Q: The target is a DUF6881 domain-containing protein, with this sequence: MKYVKVKWIHDFLDEPIELYSELDDQLWEKRKIEIYADGRRDFASKAQSSGSAKLSICQLPPSAEISLDPQFIVLPLSAKSFEELWSAAVGRVAK

The starting binder is a nanobody, numbered sequentially rather than by an antibody scheme: DVQLQASGGGSVQAGGSLRLSCVASQNLSSIFLWGWYRQVPGSQRERVALIISDKPYVAGSVEGRFTISRDNAKNSIYLQMNNLKPEDSAVYYCRAVYRGLYWGQGTQVTVSS

Backbone model:
């Protein structure tokens, strides 16, 4: 699994400002976390989702390609940090 | 080595509509990010609309008037421009992110009052 954090610089109303992705070795998104400016968090996986969040229907580009676009700032992300954010977002999988 | 071909520009009266098309040369079901940008002489290109995966976004200045969409089977995106205004006059460029950043050649949109 690969993990990527993207800060998204935009002026759209009510759209995420940070995006966290868990990717397989083929860059398919397996889990996603969306962070909004007001602190709201949404998440998506094959099994569950919140809000309007949904998994990408495309492979993500490599991180270096994303960062060529100045509206995106790509930052490193560990599996541990992703798992902590995921658990907080889904309420520790309360079922 | 993605080549992008933009088309559909032209001249129209204010209040009119145009539909721009952009086609990728490779049959790729997986282009992650598509966009439309526009530029008037002497200015930087400005973002008009994006599709990230399958979610569309439009700039506030064109919200409610412009709609971006994609057709994965045709490796294409479209920009439907309604209620056009003279300030929408510009060269419109499509853009894709796939193994790099690619720009289409521009297509001129001219809106007369």
């Amino acid at each position: 699994m690969k993990y990527v954090k993207v800060k998204w610089i935009h002026d759209f109303l009510d759209e995420p400002i940070e995006l966290y992705s868990e990717l397989d070795d083929q860059l398919w998104e397996k889990r996603k976390i969306e962070i909004y400016a007001d602190g709201r968090r949404d998440f998506a996986s094959k099994a569950q989702s919140s809000g309007s969040a949904k998994l990408s229907i495309c492979q993500l580009p490599p991180s270096a390609e994303i960062s060529l676009d100045p509206q995106f700032i790509v930052l490193p992300l560990s599996a541990k940090s992703f798992e902590e954010l995921w658990s907080a977002a889904v309420g520790r999988v309360a079922k | 080595d993605v080549q992008l071909q933009a088309s559909g520009g032209g001249s129209v009266q204010a209040g009119g509509s145009l539909r721009l098309s952009c086609v990728a040369s490779q049959n790729l079901s997986s282009i992650f990010l598509w966009g439309w940008y526009r530029q008037v002489p002497g200015s930087q290109r400005e973002r008009v609309a994006l599709i990230i995966s399958d979610k569309p976004y439009v700039a506030g200045s064109v919200e409610g008037r412009f709609t971006i969409s994609r057709d994965n089977a045709k490796n294409s995106i479209y920009l439907q421009m309604n209620n056009l205004k003279p300030e929408d006059s510009a060269v419109y460029y499509c853009r894709a992110v796939y193994r790099g950043l690619y720009w289409g050649q521009g297509t001129q949109v001219t809106v007369s009052s």

All structures and outcomes here are computed predictions, with no lab measurement behind them.

The binder's S53, in CDR2, rests against target S56 and hydrogen bonds to it and to the backbone of I57. What consequence does S53M have for binding?

A: Predicted binding becomes much stronger, making this the best design so far. M53 gives up those hydrogen bonds and packs against target C58 and L60. The longer, nonpolar side chain probably reaches a hydrophobic patch that serine cannot. Nearby, binder F32 trades target L60 for I66 and F72, and binder K55 gains a salt bridge to target E15.

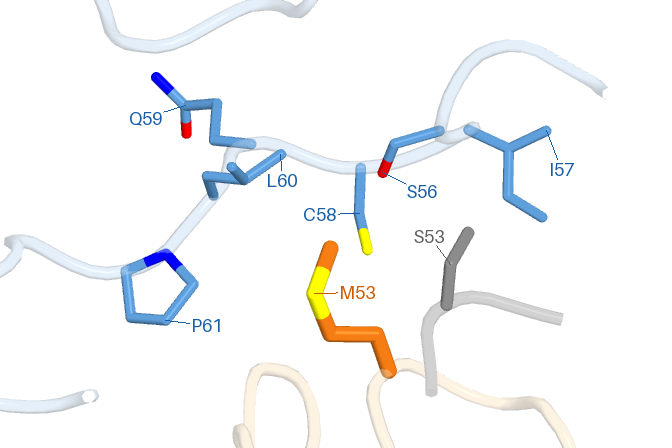
S53M beside target S56, C58 and L60, with the old side chain gray, the new one orange and target residues blue. These views use one predicted model apiece and draw its polar contacts as dashes; only those that persist from model to model count as bonds in the text.

Q: Binder F32, in CDR1, now lies against target P61, I66 and F72. What happens to binding in the F32Y variant?

A: It likely goes down sharply, so F32 stays. Tyrosine keeps those partners and adds target V6 and L60, but the pose shifts. Binder M53 leaves target C58, and binder R47 loses its salt bridge to target D11. Accommodating the hydroxyl in this setting may cost more than the added packing returns.

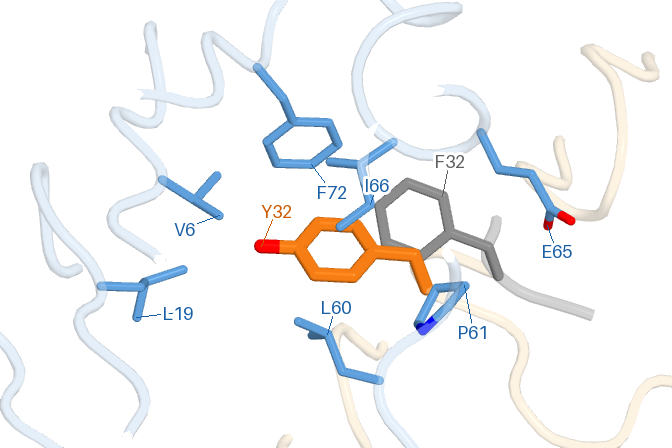
F32Y among target V6, L60, P61, I66 and F72.

Q: Consider I52L, where the binder's CDR2 meets target W8 and F72. Does it raise, lower, or preserve binding?

A: It lowers predicted binding greatly. Leucine touches the same two rings, but binder K55 switches from target E15 to E34 and S52, and the binder's links from R47 to target D11 and from M53 to target C58 disappear. Isoleucine's shape may help seat the surrounding loop.

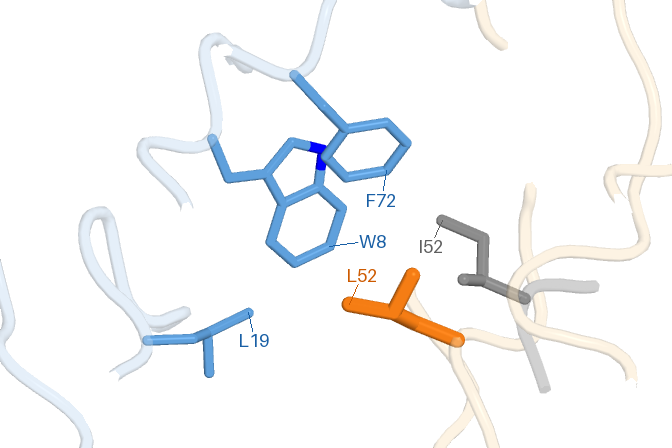
I52L beside target W8, L19 and F72.

Q: In the binder's CDR3, R95 forms a salt bridge with target D69, and V97 leans on target L68. Is the variant with R95S and V97L likely to gain or lose affinity?

A: It is likely to lose a great deal. S95 has no stable partner, and L97 only grazes target E65, I66, L68 and D69. Losing the charge pair is a plausible cause, though the effects of the two changes cannot be separated.

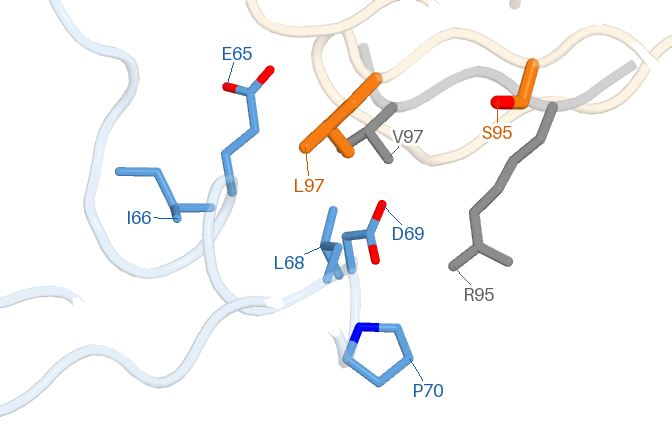
R95S and V97L near target E65, I66, L68 and D69.

Q: Binder L33, in CDR1, sits against target F72. Would the binder bind better or worse after L33R?

A: Much worse, according to the prediction, which finds no reliable placement for the binder. A long, charged side chain probably fits poorly where leucine covers an aromatic ring.

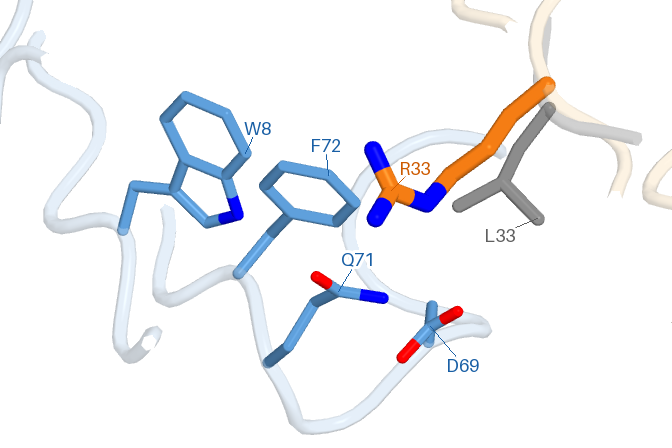
L33R laid onto the earlier design's pose, near target W8, D69, Q71 and F72.

Q: Binder G100, in CDR3, just brushes target L68. What does G100H do to the strength of the complex?

A: It is predicted to weaken it severely, leaving the bound arrangement uncertain. So slight a contact does not explain this, but the loop may need glycine's small size or backbone freedom.

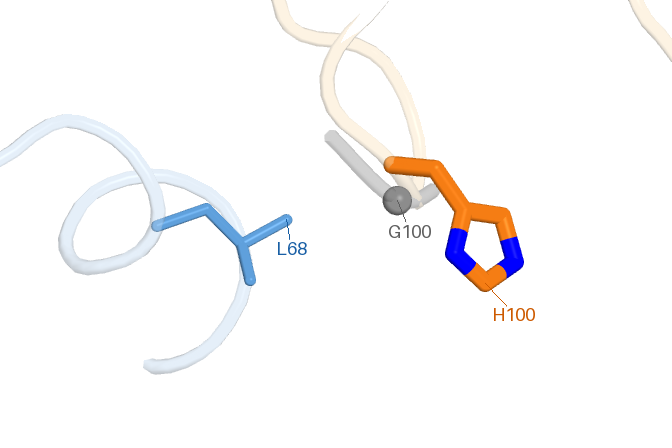
G100H beside target L68.

Q: Binder K55, in CDR2, forms a salt bridge with target E15. What consequence does K55Q have for binding?

A: Modelled binding becomes much weaker. Glutamine makes no lasting contact with the target, which suggests that a positive charge matters beside this acidic part of the surface.

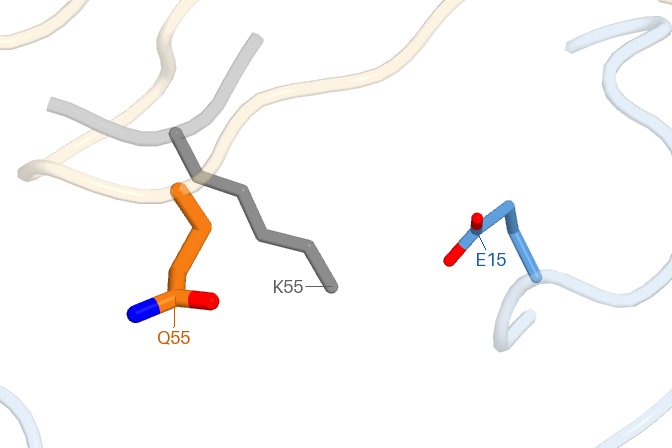
K55Q beside target E15.

Q: Binder V58, also in CDR2, makes only glancing contact with target F12. What happens to binding in the V58M variant?

A: It likely stays put. Methionine also merely skims F12, so its extra length appears to add nothing. The best design so far still carries only S53M.

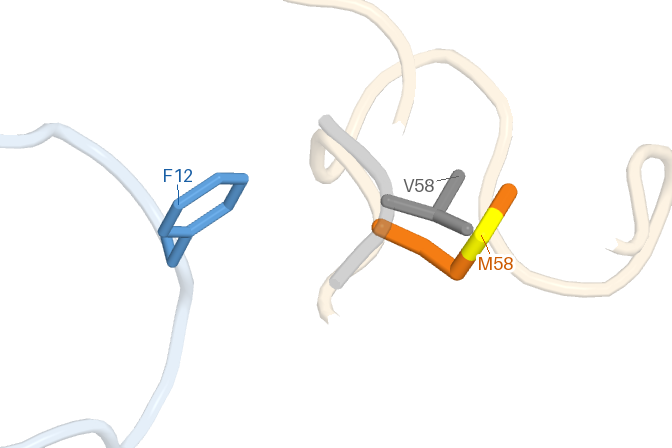
V58M beside target F12.

Q: Consider Y57L, at a binder CDR2 position lying against target W8, F12 and E15. Does it raise, lower, or preserve binding?

A: It roughly preserves predicted binding, and the change is not kept. Leucine reaches the same three residues, so nonpolar bulk seems sufficient here in this design.

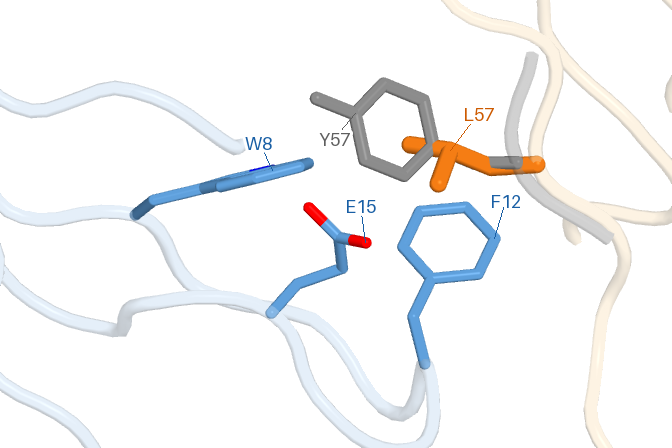
Y57L among target W8, F12 and E15.

Q: Binder F32 contacts target P61, I66 and F72, while binder V58 grazes target F12. Is a variant combining F32Y and V58G likely to gain or lose affinity?

A: It is likely to gain affinity, and both changes join S53M in the best design so far. Y32 keeps the old partners and adds target L60, while the G58 backbone hydrogen bonds to target E15. Binder D54 gains hydrogen bonds to target K54 and S56, although some contacts go, including binder K55's bridge to E15.

Since F32Y alone is strongly disfavored, V58G makes the difference when tyrosine is present, perhaps by letting CDR2 settle differently. Without a variant adding only V58G, it is unclear whether the tyrosine helps at all.

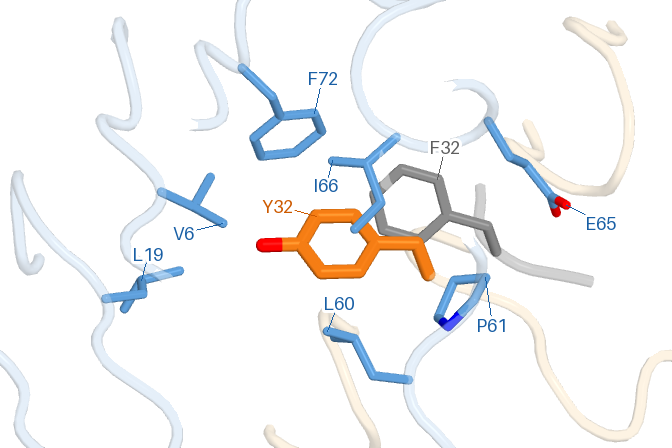
F32Y, one of the paired changes, among target L60, P61, I66 and F72.

Q: Binder L50, in CDR2, nestles against target W8 and F12, and binder G100 still brushes target L68. Would binding be better or worse after L50M with G100W?

A: It is expected to be much worse. M50 touches target F12 and Q71 but leaves W8, and W100 hardly engages L68 despite its size. Binder D54 also loses hydrogen bonds. Either change could be responsible, though the result agrees with G100H in suggesting that bulk at 100 is unwelcome.

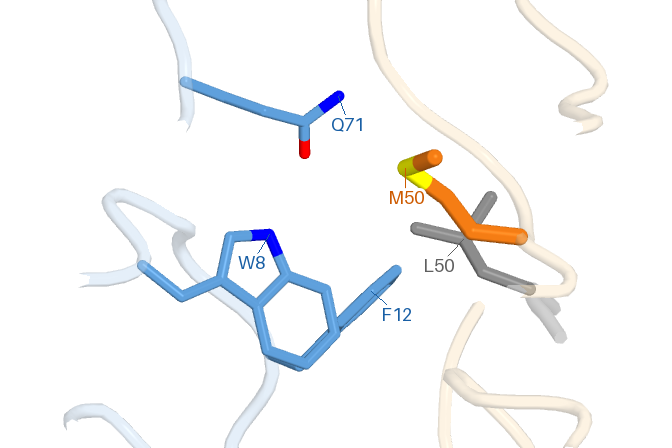
L50M, one of the paired changes, beside target W8, F12 and Q71.

Q: Binder R95 and V97 now both meet target D69, through a salt bridge and packing respectively. What does R95K with V97A do to the strength of the complex?

A: It weakens the modelled complex. K95 keeps the salt bridge, but A97 has no steady partner. Binder Y32 leaves target L60, I66 and F72 and hydrogen bonds to the backbone of E65. Keeping the charge is apparently not enough, and arginine's shape, valine's bulk or both may matter.

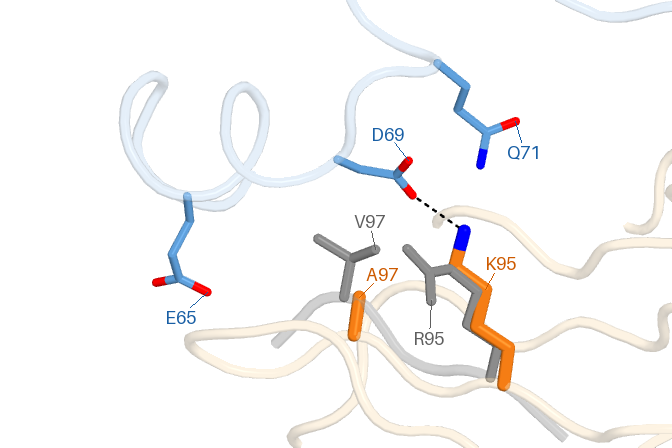
R95K and V97A near target E65, D69 and Q71.

Q: Binder L33 still covers target F72. What consequence does L33N have for binding?

A: Predicted binding becomes much weaker. Asparagine hydrogen bonds to target D69 but gives up F72, and binder Y32 again leaves target L60, I66 and F72. Together with L33R, this suggests that position 33 needs nonpolar packing that a polar contact cannot replace.

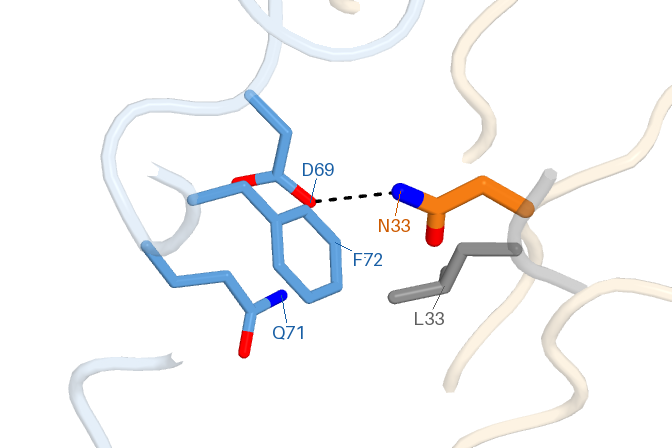
L33N beside target D69, Q71 and F72.

Q: Binder I52 rests on target W8 and F72. What happens to binding in the I52W variant?

A: It likely falls steeply. Tryptophan keeps F72 and reaches target L19 and I66, but loses W8, while binder Y32 loses target L60, I66 and F72. The large ring may compete with Y32 for space. With leucine also disfavored, the site seems to select for shape as well as hydrophobicity.

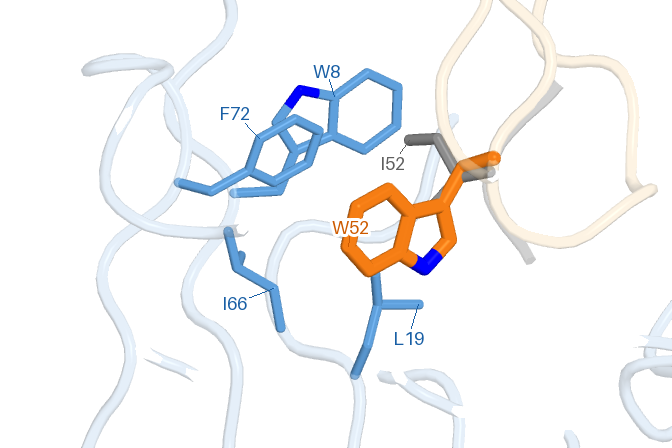
I52W among target W8, L19, I66 and F72.

Q: Consider S30G in the binder's CDR1, where serine lightly touches target Q59, P61 and E65. Does it raise, lower, or preserve binding?

A: It raises predicted binding, and S30G joins the best design so far. G30 only skims P61 and E65. Binder D54 gains packing against target S56 but loses hydrogen bonds to target K54 and C58. These contacts do not clearly explain the gain; glycine may let CDR1 adopt a more comfortable shape.

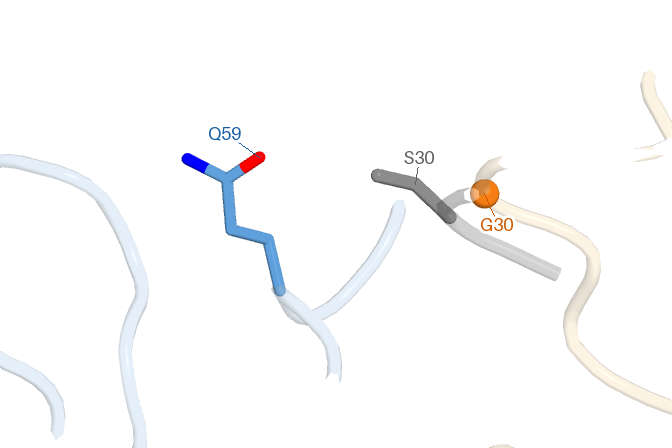
S30G beside target Q59.

Q: Binder Y57 now packs against target W8, E15 and P16 and hydrogen bonds to E34, while the binder's G58 backbone bonds to target E15. Is the variant with Y57F and G58F likely to gain or lose affinity?

A: It is likely to lose heavily, and no dependable pose emerges. Y57F removes the hydroxyl that could bond to E34, and G58F adds bulk and restricts the backbone. Either might unsettle CDR2.

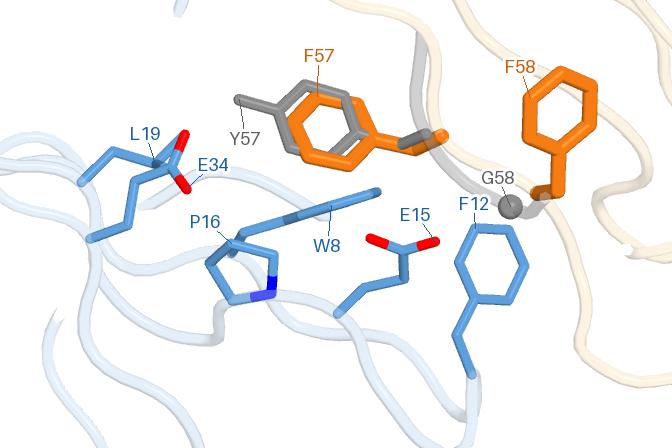
Y57F and G58F near target W8, F12, E15, P16 and E34.

Q: Binder Y32 lies against target P61, I66 and F72, and binder Y57 meets target W8, E15, P16 and E34. Would binding be better or worse after Y32I with Y57K?

A: Much worse in the prediction, with no trustworthy pose from which to read contacts. Isoleucine may not fill the ring's space at 32, and lysine brings a charge to a partly nonpolar site, but neither can be singled out.

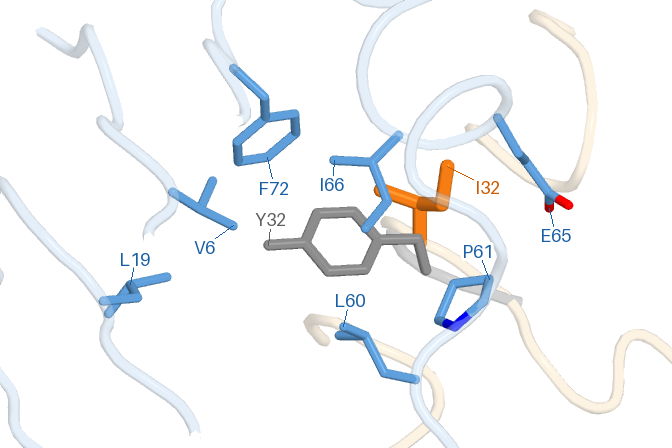
Y32I laid onto the earlier design's pose, among target L60, P61, I66 and F72.

Q: Which design is best overall?

A: The one carrying S30G, F32Y, S53M and V58G, which is predicted to bind far better than the start and has a confidently modelled interface. Its sequence is: DVQLQASGGGSVQAGGSLRLSCVASQNLSGIYLWGWYRQVPGSQRERVALIIMDKPYGAGSVEGRFTISRDNAKNSIYLQMNNLKPEDSAVYYCRAVYRGLYWGQGTQVTVSS

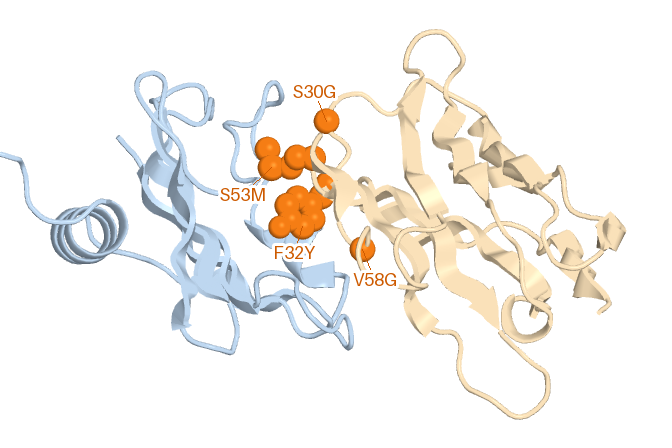
The whole final complex, with the target pale blue, the binder pale orange and the side chains that differ from the start as orange spheres.

Q: What does this target want from a binder?

A: The predictions favor a closely fitted hydrophobic center. On the binder, that means methionine at 53 against target C58 and L60, isoleucine at 52 against target W8 and F72, and leucine at 33 on F72. An aromatic ring at 32 covers target P61, I66 and F72, with tyrosine favored only alongside G58.

Around that center, they favor positive binder residues facing target acids: K55 with E15 or, in the final design, E34, and R95 with D69. Binder D54 hydrogen bonds to target S56, and binder Y57 links target W8 and E34, though leucine serves about as well at 57 in an earlier design. Glycine is favored at binder positions 30, 58 and 100, possibly for loop shape.

The predictions argue against polar or charged residues at 33, reshaping or enlarging 52, neutralizing 55, replacing R95 and V97 together, and adding bulk at 100. They also suggest judging a change by the whole interface, since a residue can gain contacts while its neighbors lose more valuable ones.